Biochemist: The target is an ArsC family reductase from Pseudomonadota.

Target sequence: MILYGIHNCDTVKKAKKLLDGYQVQYAYYDMRKHDVTERMVEDWLQSVSFEQLLNKRSTTWKNLTDLEKENPSVGLLCKYPTLIKRPVLENHGKVYVGLKLDEYEDMFSE

Starting binder sequence: QSFFELLRLILERLYKSGDFKRAYAILNYFMDEATDSESFYILAKMYQRANDREEEYRRRRNQ

Folding the sequences together gives this model.
């Protein structure tokens, strides 16, 4: 599985601790260190909606133009990865956005 | 390109023998060494495959 996040993000740190507690082997993808490609985001959109991915609480979102806010795109997420809700967990071809304890328990408690 | 093909072959041997601990150690080593995003992403996808193969291996053993 792949955990996508940004270093020093509190929810990402909590997700890592949770996965470590289940003794799950995962790859960590730092979206500030490594590129977020359109192909990568388009693959995520097979499991989740664009609205589920979009982080409207970020300073990046608040600083966008009105036109950009009206019509956000996959390209915009790739340009500004802080617009992506964190963490993103890719497991068995499915994608889970945000840290939702019940989803992680359903995947790993057994 | 030939490096990743060789790495996949080595990992598949480890999966077949059930040595997933060594497979993850090798993947972690190369992910720590990767400097470009494309190589890192390829390795991360190989990590995903290792998980799937480990789960398959354990399931077959418990049958």
């Amino acid at each position: 599985m792949i955990l996508y996040g940004i270093h020093n993000c509190d929810t990402v740190k909590k997700a890592k601790k949770l996965l470590d507690g289940y003794q799950v082997q995962y790859a960590y993808y730092d979206m500030r260190k490594h590129d977020v490609t359109e192909r990568m985001v388009e693959d995520w959109l097979q499991s989740v909606s664009f609205e589920q991915l979009l982080n409207k609480r970020s300073t990046t979102w608040k600083n966008l133009t009105d036109l950009e806010k009206e019509n956000p795109s996959v390209g915009l997420l790739c340009k500004y990865p802080t617009l992506i809700k964190r963490p993103v967990l890719e497991n068995h071809g499915k994608v889970y956005v945000g840290l939702k304890l019940d989803e992680y328990e359903d995947m790993f408690s057994e | 390109q030939s490096f990743f093909e060789l790495l996949r072959l080595i990992l598949e041997r480890l999966y077949k023998s059930g040595d997933f601990k060594r497979a993850y150690a090798i993947l972690n080593y190369f992910m720590d060494e990767a400097t470009d995003s494309e190589s890192f992403y390829i390795l991360a996808k190989m990590y995903q495959r290792a998980n799937d193969r480990e789960e398959e291996y354990r399931r077959r053993r418990n049958q």

Structural biologist: All the structures and binding outcomes here are computed predictions, not measurements.

Biochemist: Binder Gln48, in helix 3, rests against target Met1, Ile2 and Glu90 and hydrogen-bonds to Glu90. Does the Gln48Ala variant hold onto the target as well as the starting design?

Structural biologist: Yes, it is predicted to hold even better, and becomes the running best. Alanine keeps target Met1 and Ile2 but loses Glu90, while binder Tyr41 and Lys45 gain contact with target Tyr4 and Ile2, respectively. A small side chain probably lets the helix settle more snugly.

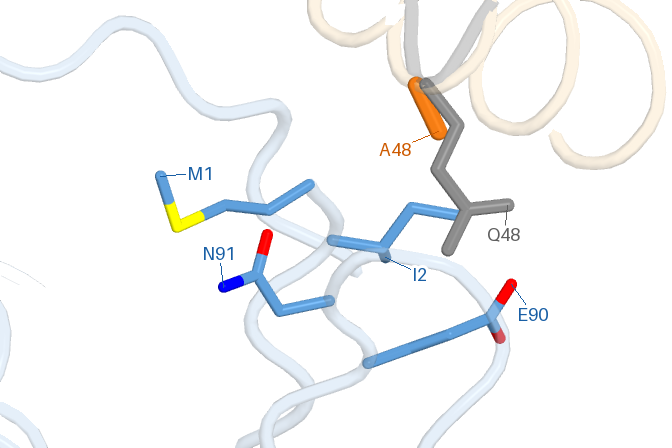
Gln48Ala near target Met1, Ile2 and Glu90, with the old side chain gray, the new one orange and target residues blue. Dashes in these pictures mark polar contacts in a single prediction; the discussion ignores those that don't recur across predictions.

Biochemist: Further along that helix, binder Glu55 hydrogen-bonds to target His92. Is the binder worse after Glu55His than the running best?

Structural biologist: No, predicted binding is about the same, so the running best stays. Histidine lies against target His92, as does binder Asp52 now, while binder Tyr41 loses target Tyr4. Packing may compensate for the missing hydrogen bond.

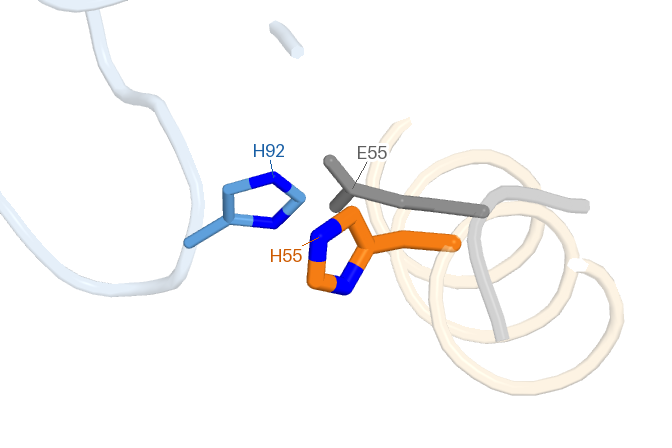
Glu55His beside target His92.

Biochemist: Binder Ser37, early in helix 3, touches target loop residues His34 and Asp35, hydrogen-bonding to His34 and the Asp35 backbone. Describe how Ser37Asn binds compared with the running best.

Structural biologist: It is predicted to bind far more weakly and is dropped. Asparagine still touches and hydrogen-bonds to both residues, so the contacts don't explain the loss. Its extra bulk may suit the loop poorly.

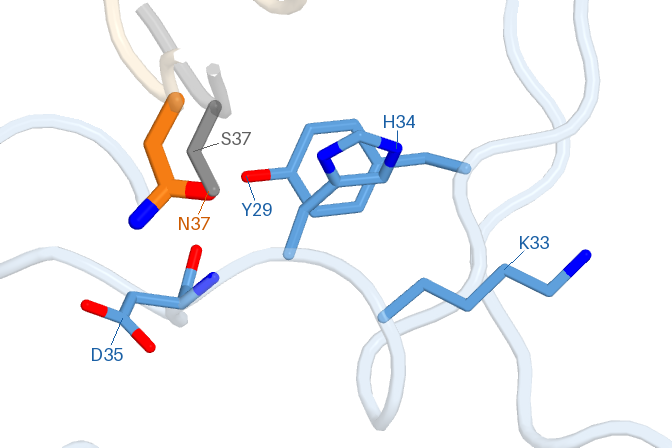
Ser37Asn near target His34 and Asp35.

Biochemist: Binder Lys45 touches target Ile2 and forms a salt bridge with Glu90. Binder Tyr47 covers target Gln25, Tyr26 and Ala27, hydrogen-bonding to Gln25, and binder Asn51 bonds to the backbone at target Met1 and Gln25. With Lys45Gln, Tyr47Ser and Asn51His, does it hold on as well?

Structural biologist: No, its predicted hold is far weaker, and none is kept. Gln45 only grazes target Ile2, Ser47 scarcely reaches target Ala27, and His51 simply leans on target Met1. Losing the salt bridge, aromatic cover and hydrogen bonds could all contribute.

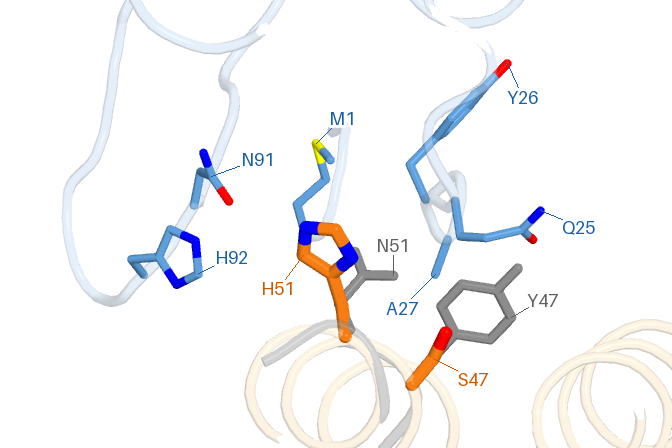
Tyr47Ser and Asn51His near target Met1, Gln25, Tyr26 and Ala27.

Biochemist: Binder Phe40 sits against target Tyr29 and His34, binder Tyr47 still spans target Gln25 to Ala27, and binder Asp52 hydrogen-bonds to target His92. Is the binder worse after Phe40Tyr, Tyr47Phe and Asp52Glu?

Structural biologist: No, it is predicted to bind better, and this is the new running best. Tyr40 keeps its packing and adds a hydrogen bond to the target Tyr28 backbone. Phe47 covers the same stretch without the Gln25 bond, and Glu52 trades its bond to target His92 for packing. The new backbone bond plausibly helps, though the three mutations share the credit.

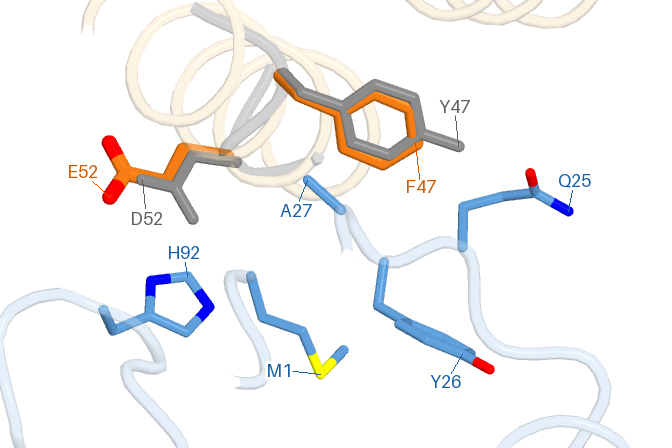
Tyr47Phe and Asp52Glu near target Gln25, Tyr26, Ala27 and His92.

Biochemist: Binder Ala44, midway along the helix, faces Ile2 on a target strand. How does Ala44Trp compare with the running best?

Structural biologist: Predicted binding is far weaker, and it is discarded. No reliable bound arrangement emerges, so I can't name new contacts. There is probably no room for tryptophan where the helix lies so close to the target.

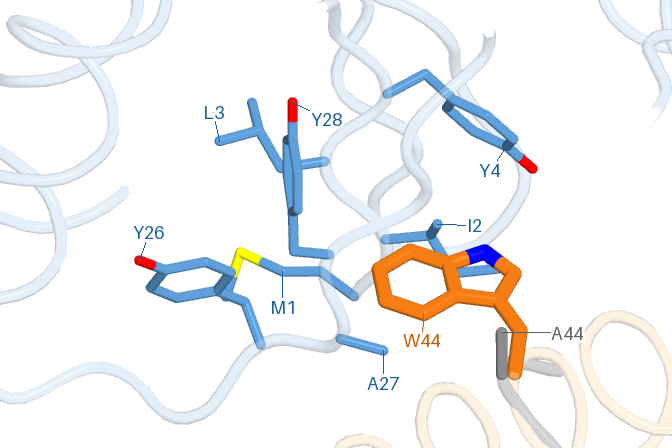
Ala44Trp laid onto the earlier design's pose, near target Ile2, Tyr4 and Ala27.

Biochemist: Binder Tyr41 contacts target Tyr29 and Met40, binder Ala48 contacts target Met1 and Ile2, and binder Asn51 bonds to the target backbone. Does the Tyr41Arg, Ala48Gly and Asn51Ser variant hold on as well?

Structural biologist: No, it is expected to hold less well, so the running best stands. Arg41 keeps its neighbours and adds target Thr37 and a salt bridge to Asp35. Gly48 and Ser51 bond to the target Met1 backbone, but binder positions 44 and 48 both lose target Ile2, and binder Ser37 shifts its contacts. The added polar bonds may not repay the lost hydrophobic packing.

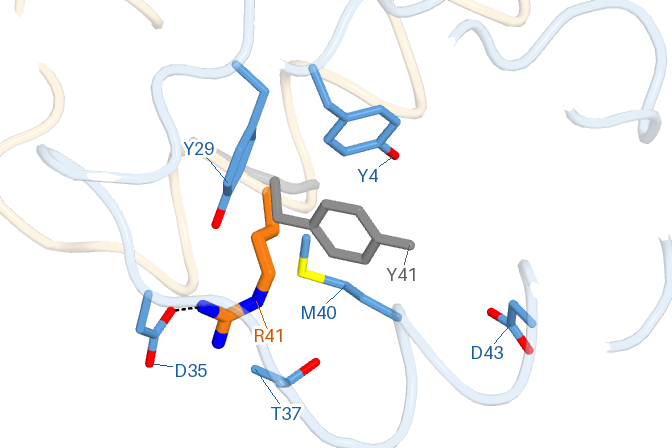
Tyr41Arg near target Tyr29, Asp35, Thr37 and Met40.

Biochemist: Binder Tyr40 lies against target Tyr29 and His34 and bonds to the Tyr28 backbone. Is the binder worse after Tyr40Ile?

Structural biologist: Yes, it is predicted to bind worse, so tyrosine stays. Isoleucine still touches target Tyr29 and His34, but has neither a flat ring nor a hydroxyl for the backbone bond. Either absence could matter.

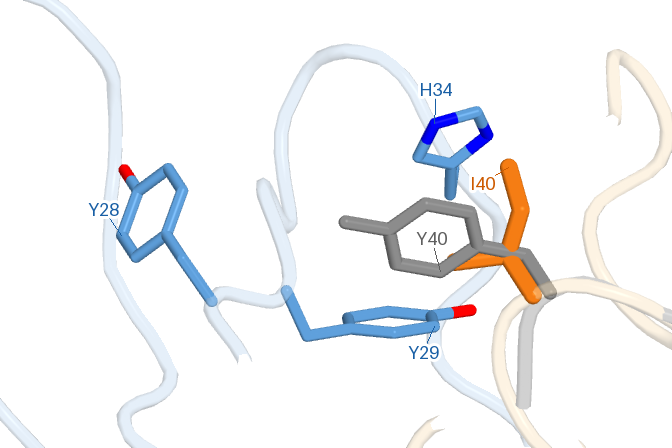
Tyr40Ile near target Tyr28, Tyr29 and His34.

Biochemist: Take that same binder tyrosine, plus binder Ala48 against target Met1 and Ile2. Describe how Tyr40Thr with Ala48Lys binds compared with the running best.

Structural biologist: Far more weakly in the prediction, and both are dropped. Thr40 keeps its packing but hydrogen-bonds to target His34 instead of Tyr28. Lys48 exchanges its packing for a salt bridge with target Glu90, and binder Met31 loses target Ala27. A long, charged residue at 48 may displace the helix, though its effect isn't isolated.

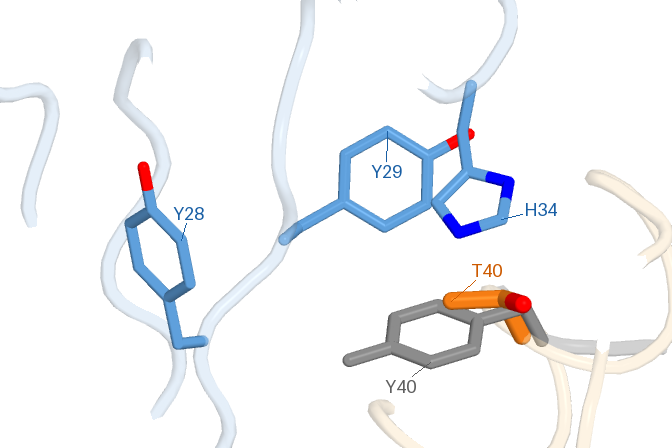
Tyr40Thr near target Tyr28, Tyr29 and His34.

Biochemist: Binder Phe47 covers target Gln25 to Ala27, and binder Glu52 rests on target His92. Does the Phe47Trp and Glu52Ala variant hold on as well?

Structural biologist: No, its modelled hold is weaker, and neither is kept. Trp47 covers the same residues, while Ala52 hardly reaches target His92. Binder Tyr41 and Lys45 gain contacts, but binder Tyr24, Met31 and Ala44 lose target Gln25, Ala27 and Ile2, respectively. The larger ring may prop the binder away.

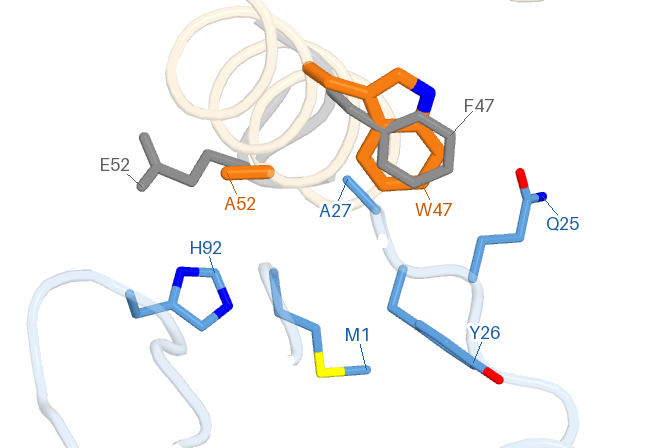
Phe47Trp and Glu52Ala near target Gln25, Tyr26, Ala27 and His92.

Biochemist: Binder Ser37 bonds to the target Asp35 backbone, and binder Tyr40 to that of target Tyr28. Is the binder worse after Ser37Asn and Tyr40Phe?

Structural biologist: Yes, predicted binding is worse, and the running best stays. Asn37 again bonds to target His34 and Asp35, while Phe40 keeps the packing without the backbone bond. Asparagine was unfavorable alone, so this doesn't reveal the hydroxyl's own worth.

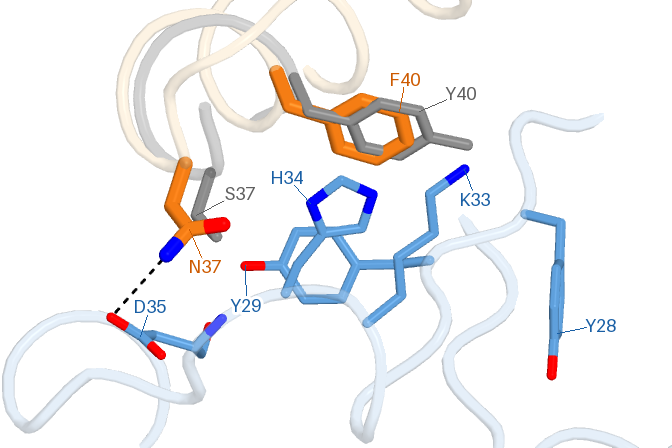
Ser37Asn and Tyr40Phe near target Tyr28, Tyr29, His34 and Asp35.

Biochemist: Binder Glu52 leans on target His92. How does Glu52Leu compare with the running best?

Structural biologist: It is predicted to bind about equally well, so glutamate stays. Leucine makes the same contact, suggesting that charge matters little here.

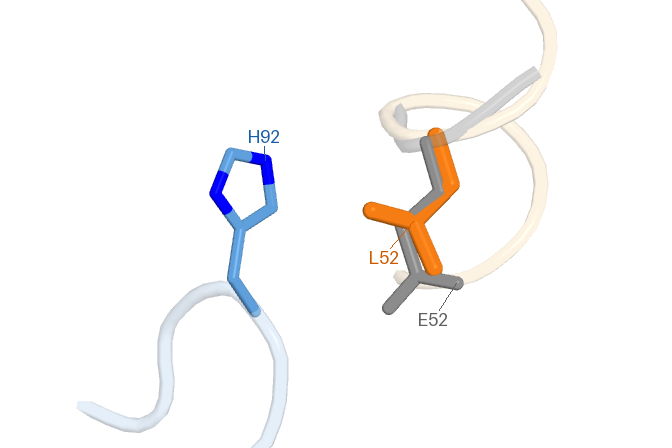
Glu52Leu beside target His92.

Biochemist: Back at binder Tyr40, which meets target Tyr28, Tyr29 and His34, does Tyr40Leu hold on as well?

Structural biologist: No, it is predicted to hold less well and is set aside. Leucine keeps target Tyr29 and His34 but loses the Tyr28 bond. Binder Tyr41 gains a hydrogen bond to target Asp43, and binder Lys45 packs against target Glu90. As with isoleucine, hydrophobic bulk alone seems insufficient.

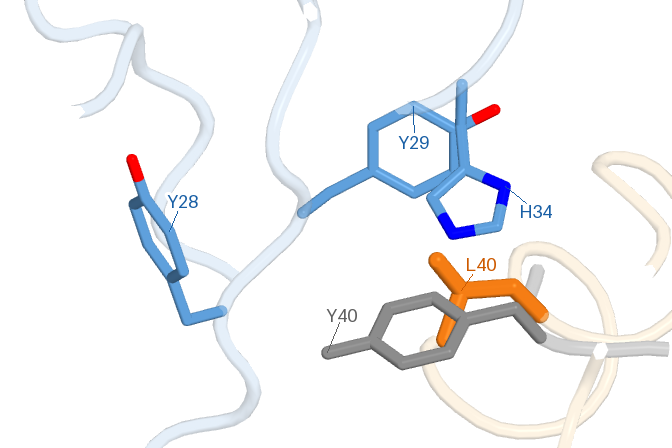
Tyr40Leu near target Tyr28, Tyr29 and His34.

Biochemist: Binder Ser37 touches target His34 and Asp35, binder Phe47 spans target Gln25 to Ala27, and binder Glu55 bonds to target His92. Is the binder worse after Ser37Asn, Phe47Met and Glu55Ser?

Structural biologist: Yes, computed binding is worse, and all three are dropped. Asn37 bonds to both loop residues but packs only against target His34. Met47 loses target Gln25, and Ser55 just brushes target His92. Thinner packing may be responsible, but no one mutation can be blamed.

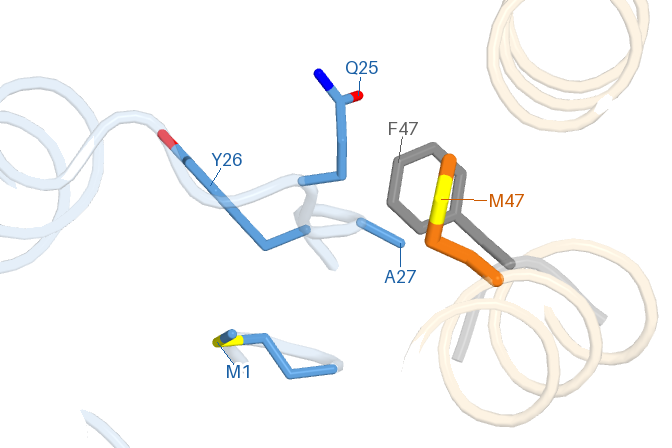
Phe47Met near target Gln25, Tyr26 and Ala27.

Biochemist: Binder Leu6, in helix 1, has no steady target contact, while binder Asn51 bonds to the backbone at target Met1 and Gln25. Describe how Leu6Arg with Asn51Thr binds compared with the running best.

Structural biologist: It is predicted to bind more tightly and becomes the running best. Thr51 keeps the target Met1 bond and now packs against Gln25, perhaps helped by its methyl group. Arg6 makes no steady contact either, although an indirect contribution can't be excluded.

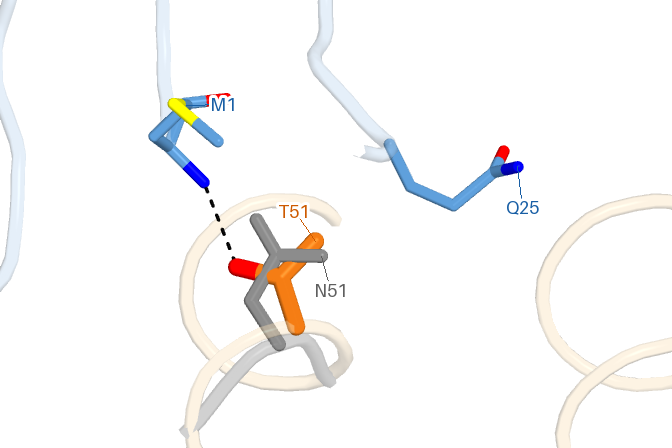
Asn51Thr near target Met1 and Gln25.

Biochemist: Binder Phe47 and Thr51 both touch target Gln25, and Thr51 bonds to the target Met1 backbone. Does the Phe47Tyr and Thr51Asp variant hold on as well?

Structural biologist: No, its predicted hold is weaker, so the running best stands. Tyr47 regains the hydrogen bond to target Gln25, while Asp51 keeps the Met1 bond but loses the Gln25 packing. That loss, or placing a charge at the interface, may outweigh the restored bond.

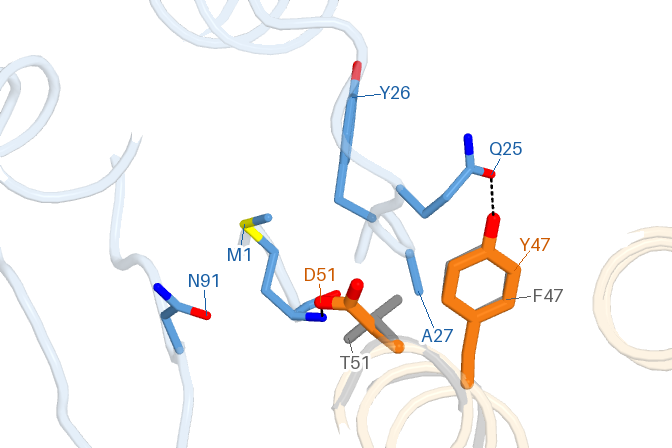
Phe47Tyr and Thr51Asp near target Met1, Gln25, Tyr26 and Ala27.

Biochemist: Which design is best overall?

Structural biologist: The one carrying Leu6Arg, Phe40Tyr, Tyr47Phe, Gln48Ala, Asn51Thr and Asp52Glu. It is predicted to bind far better than the starting design, with a confidently modelled interface.

Final binder sequence: QSFFERLRLILERLYKSGDFKRAYAILNYFMDEATDSESYYILAKMFARATEREEEYRRRRNQ

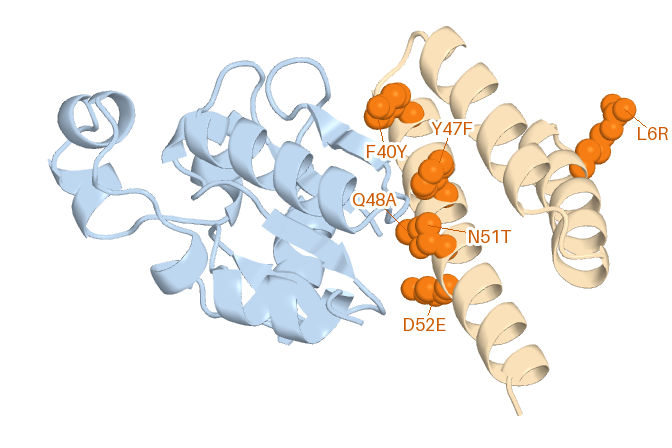
The whole final complex, with the target pale blue, the binder pale orange and side chains that differ from the start as orange spheres.

Biochemist: What does this target want from a binder?

Structural biologist: The predictions favor an interface carried by helix 3, with small residues where it lies closest: binder Ala44 and Ala48 over target Ile2, and binder Ser37 at the His34 and Asp35 loop. Aromatics flank the alanines, with binder Tyr40 reaching the target Tyr28 backbone and binder Phe47 covering target Gln25 to Ala27. The best design also has Tyr41 against target Tyr29 and Met40, Lys45 paired with target Glu90, and Thr51 bonded to the target Met1 backbone. The choices at 41, 45, 47 and 51 rest on combined mutations and are less certain. Binder positions 52 and 55, by target His92, tolerate some change.

The predictions disfavor tryptophan at binder position 44, asparagine at 37 and aliphatic replacements at 40, and suggest avoiding long side chains at 48. Extra hydrogen bonds or salt bridges do not seem worth the loss of close packing.